Antibody mutants against a Bacillota Rho termination factor-like domain protein

The target was the Rho termination factor-like N-terminal domain-containing protein from Bacillota.

Target sequence: MAKIHAPNKQYSGVSASVTFINGVGETDLPHLIEWFKGHGYEIEEEEKPGTEYEKMKVDQLKELAKEKGIEDYNKMKRDELIKALENREQVSEDDSTGETEEAAGDQ

Starting antibody Fv, numbered sequentially along each chain: VH: QVQLVQSGAEVKKPGSSVKVSCKASGYTSTFYLDSWVRQAPGQGLEYLGYIYPPKDVTNYNDKFKGRVTITADKSTSTAYMELSSLRSEDTAVYYCARNIGLSGSEALDVWGQGTMVTVSS VL: DVVMTQSPLSLPVTLGQPASISCRSSQSLQDIYGYNLLYWFQQRPGQSPRRLIYKASDLDSGVPDRFSGSGSGTDFTLKISRVEAEDVGVYYCMQGLTLLYTFGQGTKLEIK

The two are predicted to dock like this:
């Protein structure tokens, strides 16, 4: 999910099927992100993977937990699944340079 | 599948207030735009306003400014619409509806079952 | 405010015949990407509204393909190629260009 900043910082409405509230919208569609970037919108760094779990249904979280090797995922409530997935990623990020921040300044 | 479940029917006296709840089931923690629409008996749809809970932003139809308040509890995925200074003309079915999708198909894509509010002396 | 105007307001139709509902907006509903932010809803007797069409012409999941939407800018049309008994109800267009949505007056479809 990328945050998209409109040139009009007070804009609230729908542009390119993206809902903007006070100049800020969100989309995960790569072709829209590229379109916004090419049309004077600013692209803010992607949210960390953990916030995406909050948008998933219980069935999706269980499948992801199974893929990640989390034990007893079938017995977990939604909040427990999210917490376990977030903990798994924090351990993984300690050994990785996979930050989702794409600061243009470093390039 | 997301379902919106509204609170039950209410009978109110003129001059009082009503607060209708709207809770999403099967919805994850991101609480997108929640809208309120009413329909008087035999009439069309009338938009009241919305809340965008992530930034706590509200906006109301000018016809109802000063009388309508929309709030949300993100922890329970529940929105509330309160209408004050009730009149007989406020007798209607009140719907909540939400923008759930993000890929260009979100506008009012899920509706609650409606809440009948009757205002009579 | 964006004003939405439907015609006709009452539409008696013979079963199996086509139906057409017009919707006009007081300003263009086309966004800067080129999407037409016009939506169609069906309300069957005693039920909540149900969205049929988004972005003027995209059919929602589970909506029969006898429904279609067309138009751009300020003029839009909902068509039913062959009306069935289950299509009885009131049809509303709605603009989604601003977040204070506005509806047309509704078109009551009846079997004559």
């Amino acid at each position: 999910m990328a945050k998209i900043h409109a040139p009009n910082k007070q804009y609230s409405g729908v542009s390119a099927s993206v809902t903007f509230i006070n100049g800020v919208g969100e989309t995960d569609l790569p072709h829209l992100i590229e379109w916004f970037k090419g049309h004077g919108y600013e692209i803010e760094e992607e949210e960390k993977p953990g916030t995406e779990y909050e948008k998933m249904k219980v069935d999706q979280l269980k499948e992801l937990a199974k893929e990640k090797g989390i034990e007893d995922y079938n017995k977990m409530k939604r909040d427990e699944l999210i917490k376990a997935l977030e903990n798994r990623e924090q351990v993984s990020e300690d050994d990785s340079t996979g930050e989702t921040e794409e600061a243009a300044g470093d390039q | 599948q997301v379902q919106l479940v509204q609170s039950g029917a209410e009978v109110k006296k003129p001059g009082s207030s009503v607060k209708v709840s709207c809770k999403a089931s099967g919805y994850t923690s991101t609480f997108y735009l929640d809208s309120w629409v009413r329909q008087a008996p035999g009439q069309g749809l009338e938009y009241l306003g919305y809340i965008y809970p992530p930034k706590d932003v509200t906006n109301y139809n000018d016809k109802f400014k000063g009388r309508v308040t929309i709030t949300a509890d993100k922890s329970t995925s529940t929105a509330y619409m309160e209408l004050s200074s009730l009149r007989s003309e406020d007798t209607a079915v009140y719907y909540c509806a939400r923008n759930i999708g993000l890929s260009g198909s979100e506008a009012l894509d899920v509706w609650g079952q409606g809440t009948m509010v009757t205002v009579s002396s | 405010d964006v004003v939405m105007t439907q015609s006709p307001l009452s539409l008696p139709v013979t079963l199996g015949q086509p139906a057409s509902i017009s919707c006009r907006s007081s300003q263009s509903l086309q966004d800067i990407y080129g999407y037409n932010l016009l939506y169609w809803f069906q309300q069957r007797p005693g039920q909540s509204p149900r969205r049929l069409i988004y972005k003027a012409s995209d059919l929602d999941s589970g909506v029969p393909d006898r429904f279609s939407g067309s138009g751009s800018g300020t003029d839009f049309t909902l068509k039913i190629s062959r009306v069935e008994a289950e299509d009885v109800g009131v049809y509303y267009c709605m603009q989604g260009l601003t977040l204070l949505y506005t509806f047309g007056q509704g078109t009551k479809l009846e079997i004559k």

All structures and binding effects described here were predicted by computation, and none was measured.

The first mutant, heavy-chain p.Glu106Ser, replaced a glutamate that hydrogen-bonded to target Thr19. It was predicted to weaken binding relative to the start, which remained the running best. No reliable pose emerged, but serine was probably too short to reach the threonine.

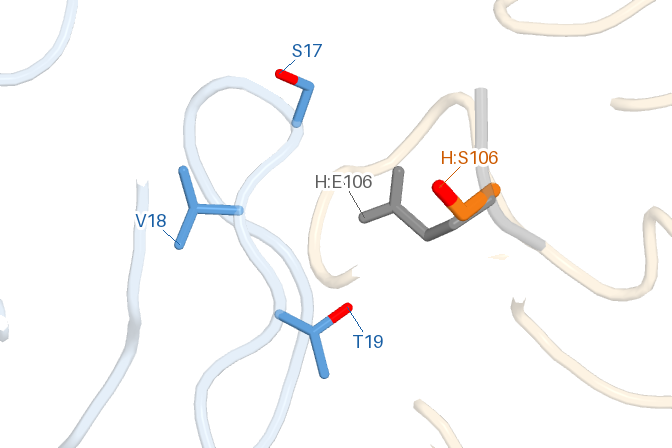
Heavy-chain p.Glu106Ser near target Ser17, Val18 and Thr19, with the old side chain gray, the new one orange and target residues blue. In every panel, a dashed line is a polar contact in that particular model; the text goes by what most predictions agree on, which may be fewer bonds.

Heavy-chain p.Val57Tyr/p.Leu102Met came with light-chain p.Tyr33Ile. The valine had touched target Ile21, the leucine target Met1, and the tyrosine target Ala16, Leu32 and Trp35. Together the mutations were predicted to weaken binding and were dropped. The pose was uncertain; losing an aromatic ring from a hydrophobic patch was one plausible cause.

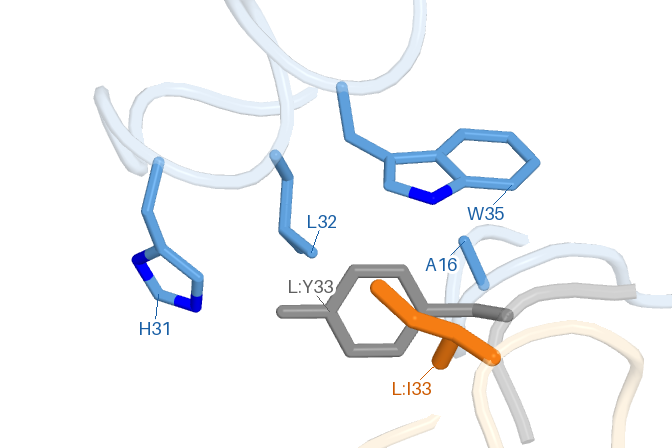
Light-chain p.Tyr33Ile beside target Ala16, His31, Leu32 and Trp35.

Heavy-chain p.Ser29His/p.Ser103Trp accompanied light-chain p.Tyr33Met, at the same tyrosine. Heavy-chain Ser29 had no stable partner, while Ser103 lay against target Leu29. Predicted binding weakened greatly, and the set was rejected. Without a dependable pose, crowding by tryptophan and loss of the tyrosine ring both remained possible explanations.

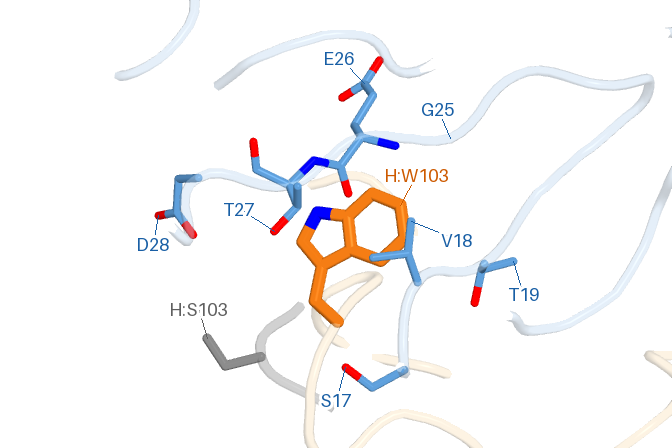
Heavy-chain p.Ser103Trp near target Ser17 to Thr19 and Gly25 to Asp28.

Light-chain p.Asp31Ile changed a CDR-L1 aspartate that rested on target Ala16 and hydrogen-bonded to its backbone. The mutation was predicted to weaken binding and was not kept. The mutant could not be placed reliably, but isoleucine's side chain cannot form that bond, which likely mattered.

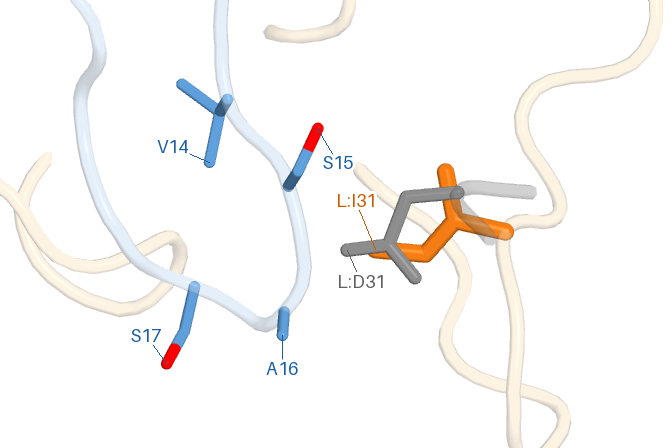
Light-chain p.Asp31Ile beside target Val14 to Ser17.

Heavy-chain p.Thr30Ala/p.Tyr52Val was combined with light-chain p.Tyr33Arg. The threonine had no lasting contact, whereas the heavy-chain tyrosine met target Ile21 and the light-chain tyrosine covered target Ala16, Leu32 and Trp35. This mutant was predicted to weaken binding severely and was discarded. Its pose was unresolved, though removing rings from two hydrophobic patches and bringing a charge to one could explain the loss.

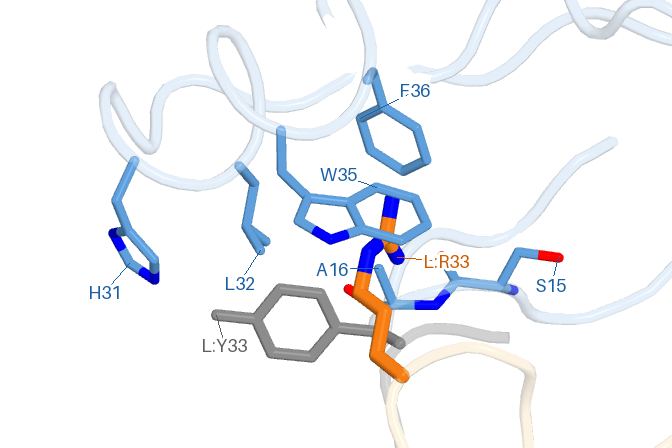
Light-chain p.Tyr33Arg near target Ala16, Leu32 and Trp35.

In heavy-chain p.Ser29Phe/p.Leu102Gly with light-chain p.Thr98Gln, only the leucine had held a consistent contact, with target Met1. The prediction was much weaker binding, so the start stayed the running best. No trustworthy pose was available to explain why.

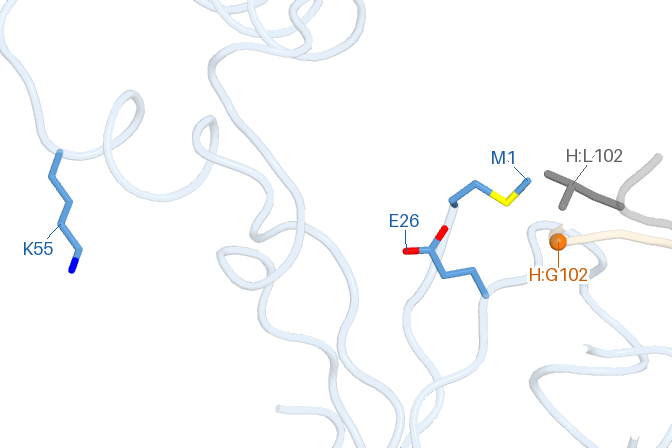
Heavy-chain p.Leu102Gly with target Met1, Glu26 and Lys55.

Heavy-chain p.Ser29Phe was then tried alone, replacing the CDR-H1 serine that lacked a stable partner. It was predicted to weaken binding, though less than the triple mutant, and was dropped. The pose was again uncertain, and the bulky ring may have disturbed the loop.

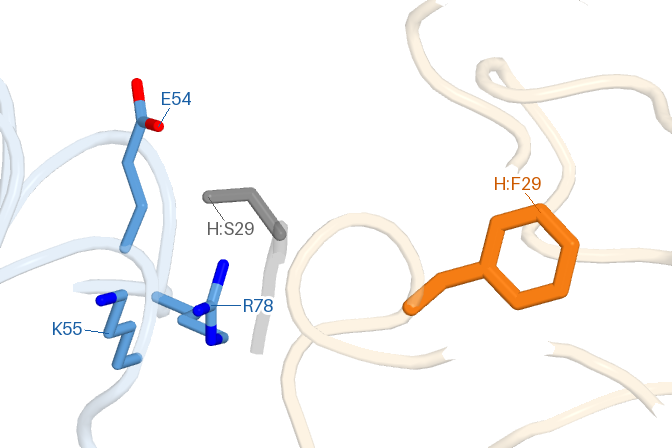
Heavy-chain p.Ser29Phe with target Glu54, Lys55 and Arg78.

Light-chain p.Leu37Met altered a CDR-L1 leucine lying against target Val14. It was predicted to strengthen binding and became the running best. Methionine touched both Val14 and Ser17 of the target, in a shifted pose that lost the bond from heavy-chain Glu106 to target Thr19. Its longer, flexible side chain probably fitted this surface better.

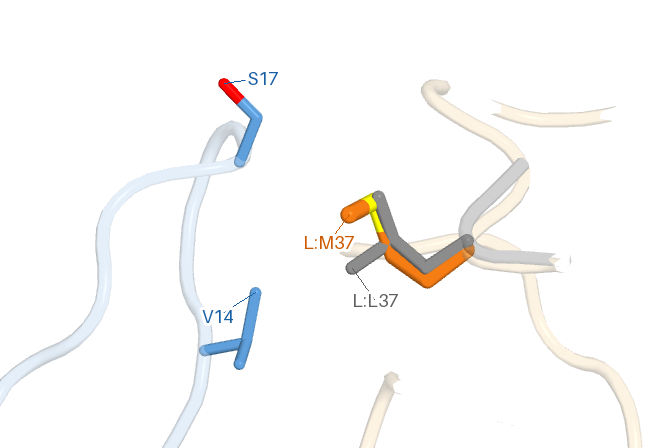
Light-chain p.Leu37Met beside target Val14 and Ser17.

Heavy-chain p.Thr30Lys replaced a threonine that now grazed target Glu26. Predicted binding was essentially unchanged, and the mutation was left out. The pose moved and lysine found no steady partner, suggesting that a nearby acid was not enough to secure a salt bridge.

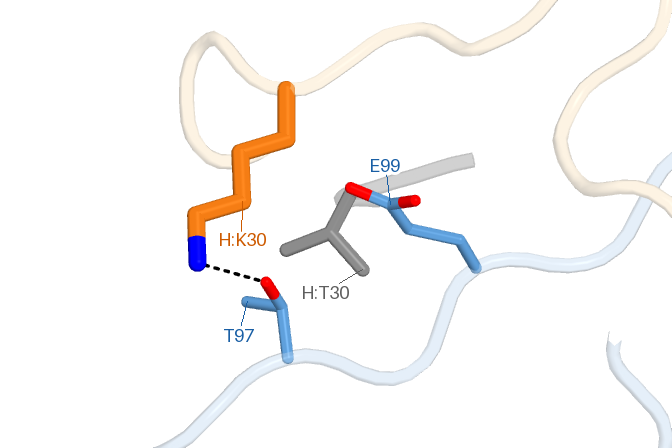
Heavy-chain p.Thr30Lys with target Thr97 and Glu99.

Heavy-chain p.Tyr27Phe/p.Gly101Gln changed residues in CDR-H1 and CDR-H3, neither in regular contact with the target. The pair was predicted to strengthen binding and was carried forward. As the pose adjusted, Gln101 hydrogen-bonded to target Thr19 and heavy-chain Phe31 reached target Val24, while Phe27 stayed out of contact. Glutamine's polar reach was the more obvious explanation, but neither mutation was tested alone.

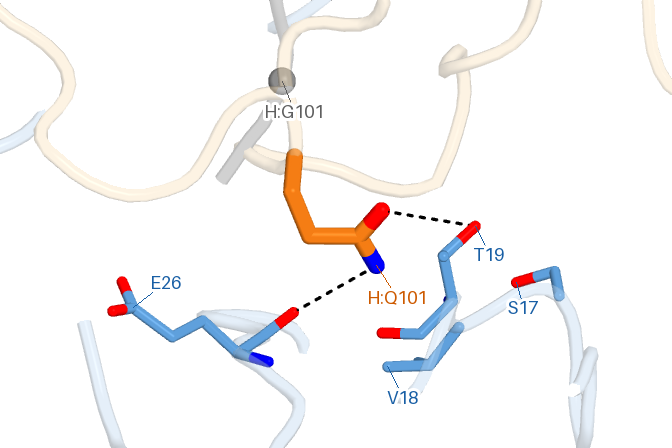
Heavy-chain p.Gly101Gln near target Ser17, Val18, Thr19 and Glu26.

In heavy-chain p.Phe31Asn/p.Ser103Leu, the original phenylalanine had spanned target Thr19, Val24, Gly25 and Glu26, and the serine had brushed target Asp28 and Leu29. Binding was predicted to weaken sharply, and the running best stood. In the altered pose, Asn31 hydrogen-bonded to target Glu26, Leu103 had no stable contact, and heavy-chain Leu33 lost target Ile21. A polar bond probably could not replace a ring lying across the strands, although the new leucine may have shared the blame.

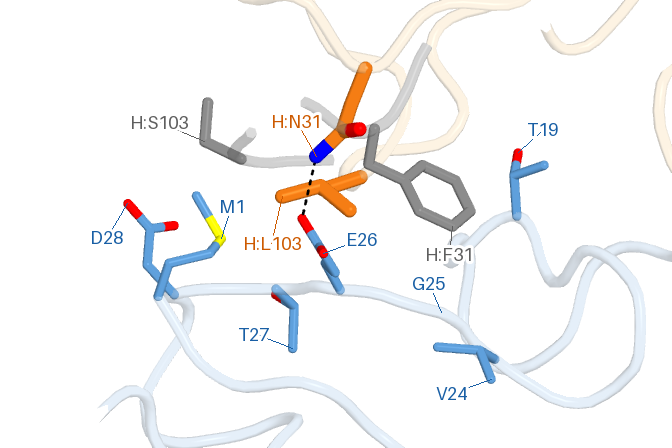
Heavy-chain p.Phe31Asn/p.Ser103Leu with target Thr19 and Val24 to Asp28.

Light-chain p.Ile32Asp put an acid in place of an isoleucine touching target Ser15 and Trp35. Modelled binding strengthened, making this the running best. With a change of pose, aspartate kept both contacts and added hydrogen bonds to target Ser15 and the Ala16 backbone. It appeared to satisfy polar groups that isoleucine could only cover.

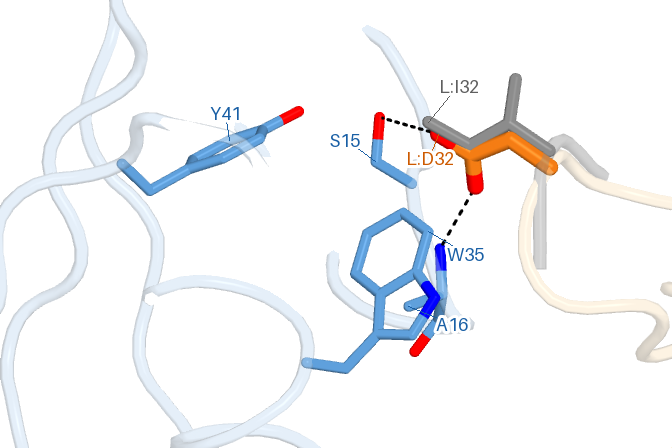
Light-chain p.Ile32Asp beside target Ser15, Ala16 and Trp35.

Light-chain p.Thr98Gln changed a CDR-L3 residue with no persistent target contact. It was predicted to leave binding about the same and was not adopted. Neighboring Leu99 gained contact with target Thr19, but glutamine itself stayed unengaged, consistent with a tolerant position.

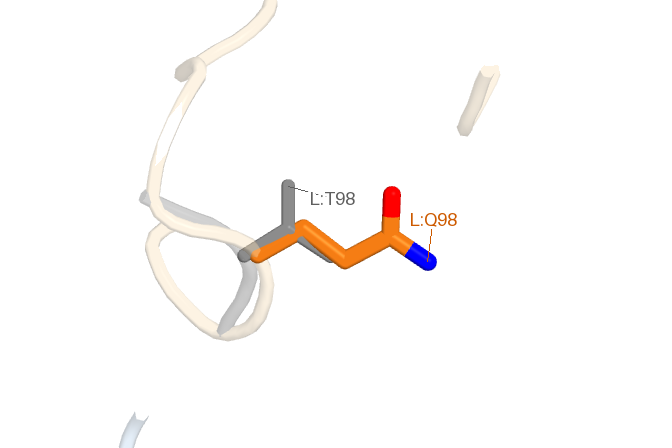
Light-chain p.Thr98Gln, with no target residue close enough to draw.

Heavy-chain p.Leu102Gly/p.Asp109Lys was paired with light-chain p.Thr98Gln, all at positions then lacking steady contacts. The combination was predicted to strengthen binding, and all three mutations entered the running best. The pose shifted, and only Gly102 reached the target, lightly touching its Asp28, so contacts explained little. Since the glutamine had been neutral alone, CDR-H3 flexibility or charge seemed the likelier cause. The same glycine and glutamine had fared badly alongside heavy-chain Phe29 in the starting design, suggesting that context mattered.

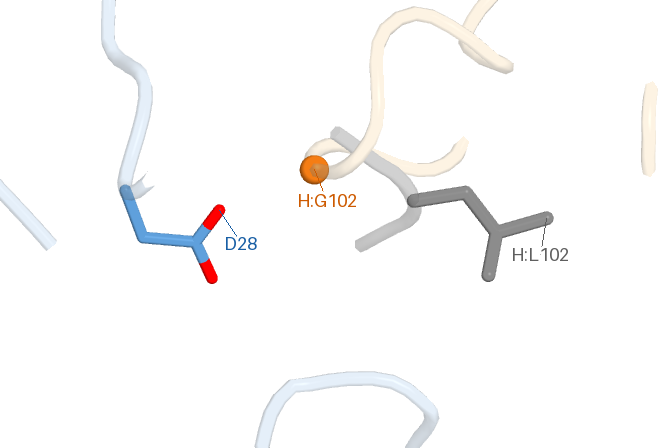
Heavy-chain p.Leu102Gly near target Asp28.

Heavy-chain p.Tyr52Trp enlarged a CDR-H2 ring resting on target Ile21. No appreciable change in binding was predicted, so tyrosine stayed. Tryptophan kept that contact in a shifted pose, while heavy-chain Phe31 traded target Thr19 for Val24 and heavy-chain Thr30 lost a hydrogen bond to target Glu26. Either ring apparently served here.

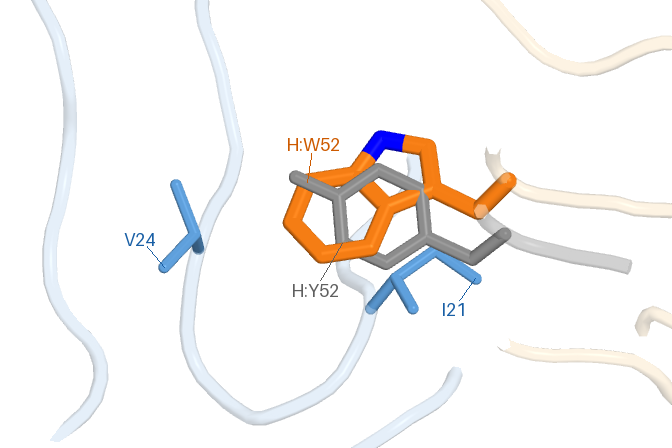
Heavy-chain p.Tyr52Trp beside target Ile21 and Val24.

Heavy-chain p.Tyr50Gly removed another ring that lay against target Ile21. This was predicted to weaken binding and was rejected. Glycine made no lasting contact, and as the pose moved, heavy-chain Leu33 also lost the isoleucine. The tyrosine probably formed one wall of a hydrophobic pocket around it.

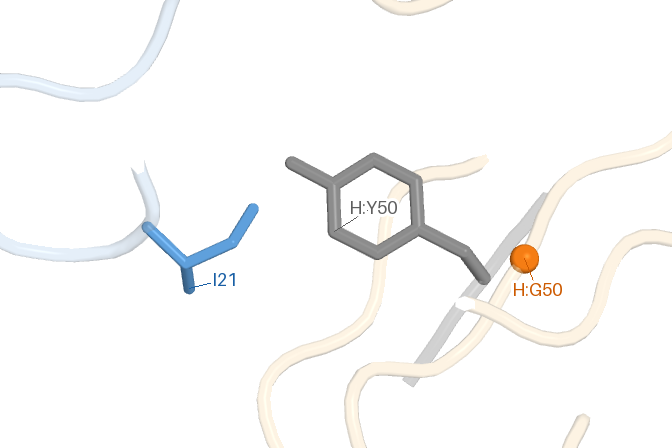
Heavy-chain p.Tyr50Gly beside target Ile21.

Heavy-chain p.Ser103Gly trimmed a serine in glancing contact with target Asp28, Leu29 and Thr100. Predicted binding stayed roughly level, and the running best was retained. In a shifted pose, the glycine backbone hydrogen-bonded to target Asp28, a gain perhaps offset by a looser loop.

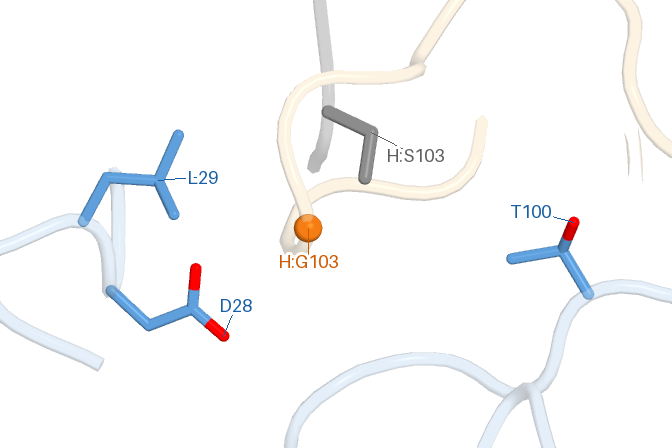
Heavy-chain p.Ser103Gly near target Asp28, Leu29 and Thr100.

The best design overall carried heavy-chain p.Tyr27Phe/p.Gly101Gln/p.Leu102Gly/p.Asp109Lys and light-chain p.Ile32Asp/p.Leu37Met/p.Thr98Gln. It was predicted to bind far more strongly than the start, through a confidently modelled interface.

Its sequence: VH: QVQLVQSGAEVKKPGSSVKVSCKASGFTSTFYLDSWVRQAPGQGLEYLGYIYPPKDVTNYNDKFKGRVTITADKSTSTAYMELSSLRSEDTAVYYCARNIQGSGSEALKVWGQGTMVTVSS VL: DVVMTQSPLSLPVTLGQPASISCRSSQSLQDDYGYNMLYWFQQRPGQSPRRLIYKASDLDSGVPDRFSGSGSGTDFTLKISRVEAEDVGVYYCMQGLQLLYTFGQGTKLEIK

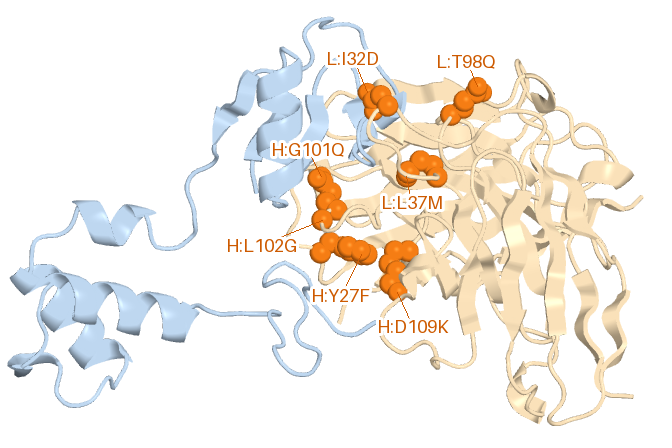
The whole final complex, with the target pale blue, the binder pale orange and side chains that differ from the start as orange spheres.

The predictions favored a binder that gripped two regions of the target. Around target Ile21, they favored a hydrophobic enclosure of heavy-chain Phe31, Leu33, Tyr50, Tyr52 and Val57, with tryptophan tolerated at position 52. Polar heavy-chain residues bordered it: in the best design Glu106 again hydrogen-bonded to target Thr19, Thr30 bonded to target Glu26, and Gln101 had settled against that same glutamate.

Along target Val14 to Ser17, they favored short hydrogen-bond acceptors at light-chain Asp31 and Asp32 and a flexible hydrophobic side chain at light-chain Met37. Light-chain Tyr33 and Tyr35 bridged this stretch to the target helix bearing His31, Leu32 and Trp35, while light-chain Leu99 covered target Ser12, Gly13 and Thr19.

The predictions argued against removing the ring of heavy-chain Tyr50, shortening heavy-chain Glu106, making light-chain Asp31 hydrophobic or putting a ring at heavy-chain position 29. Replacing heavy-chain Phe31 or light-chain Tyr33, or enlarging heavy-chain Ser103, also looked unfavorable, although that evidence came only from combined mutations.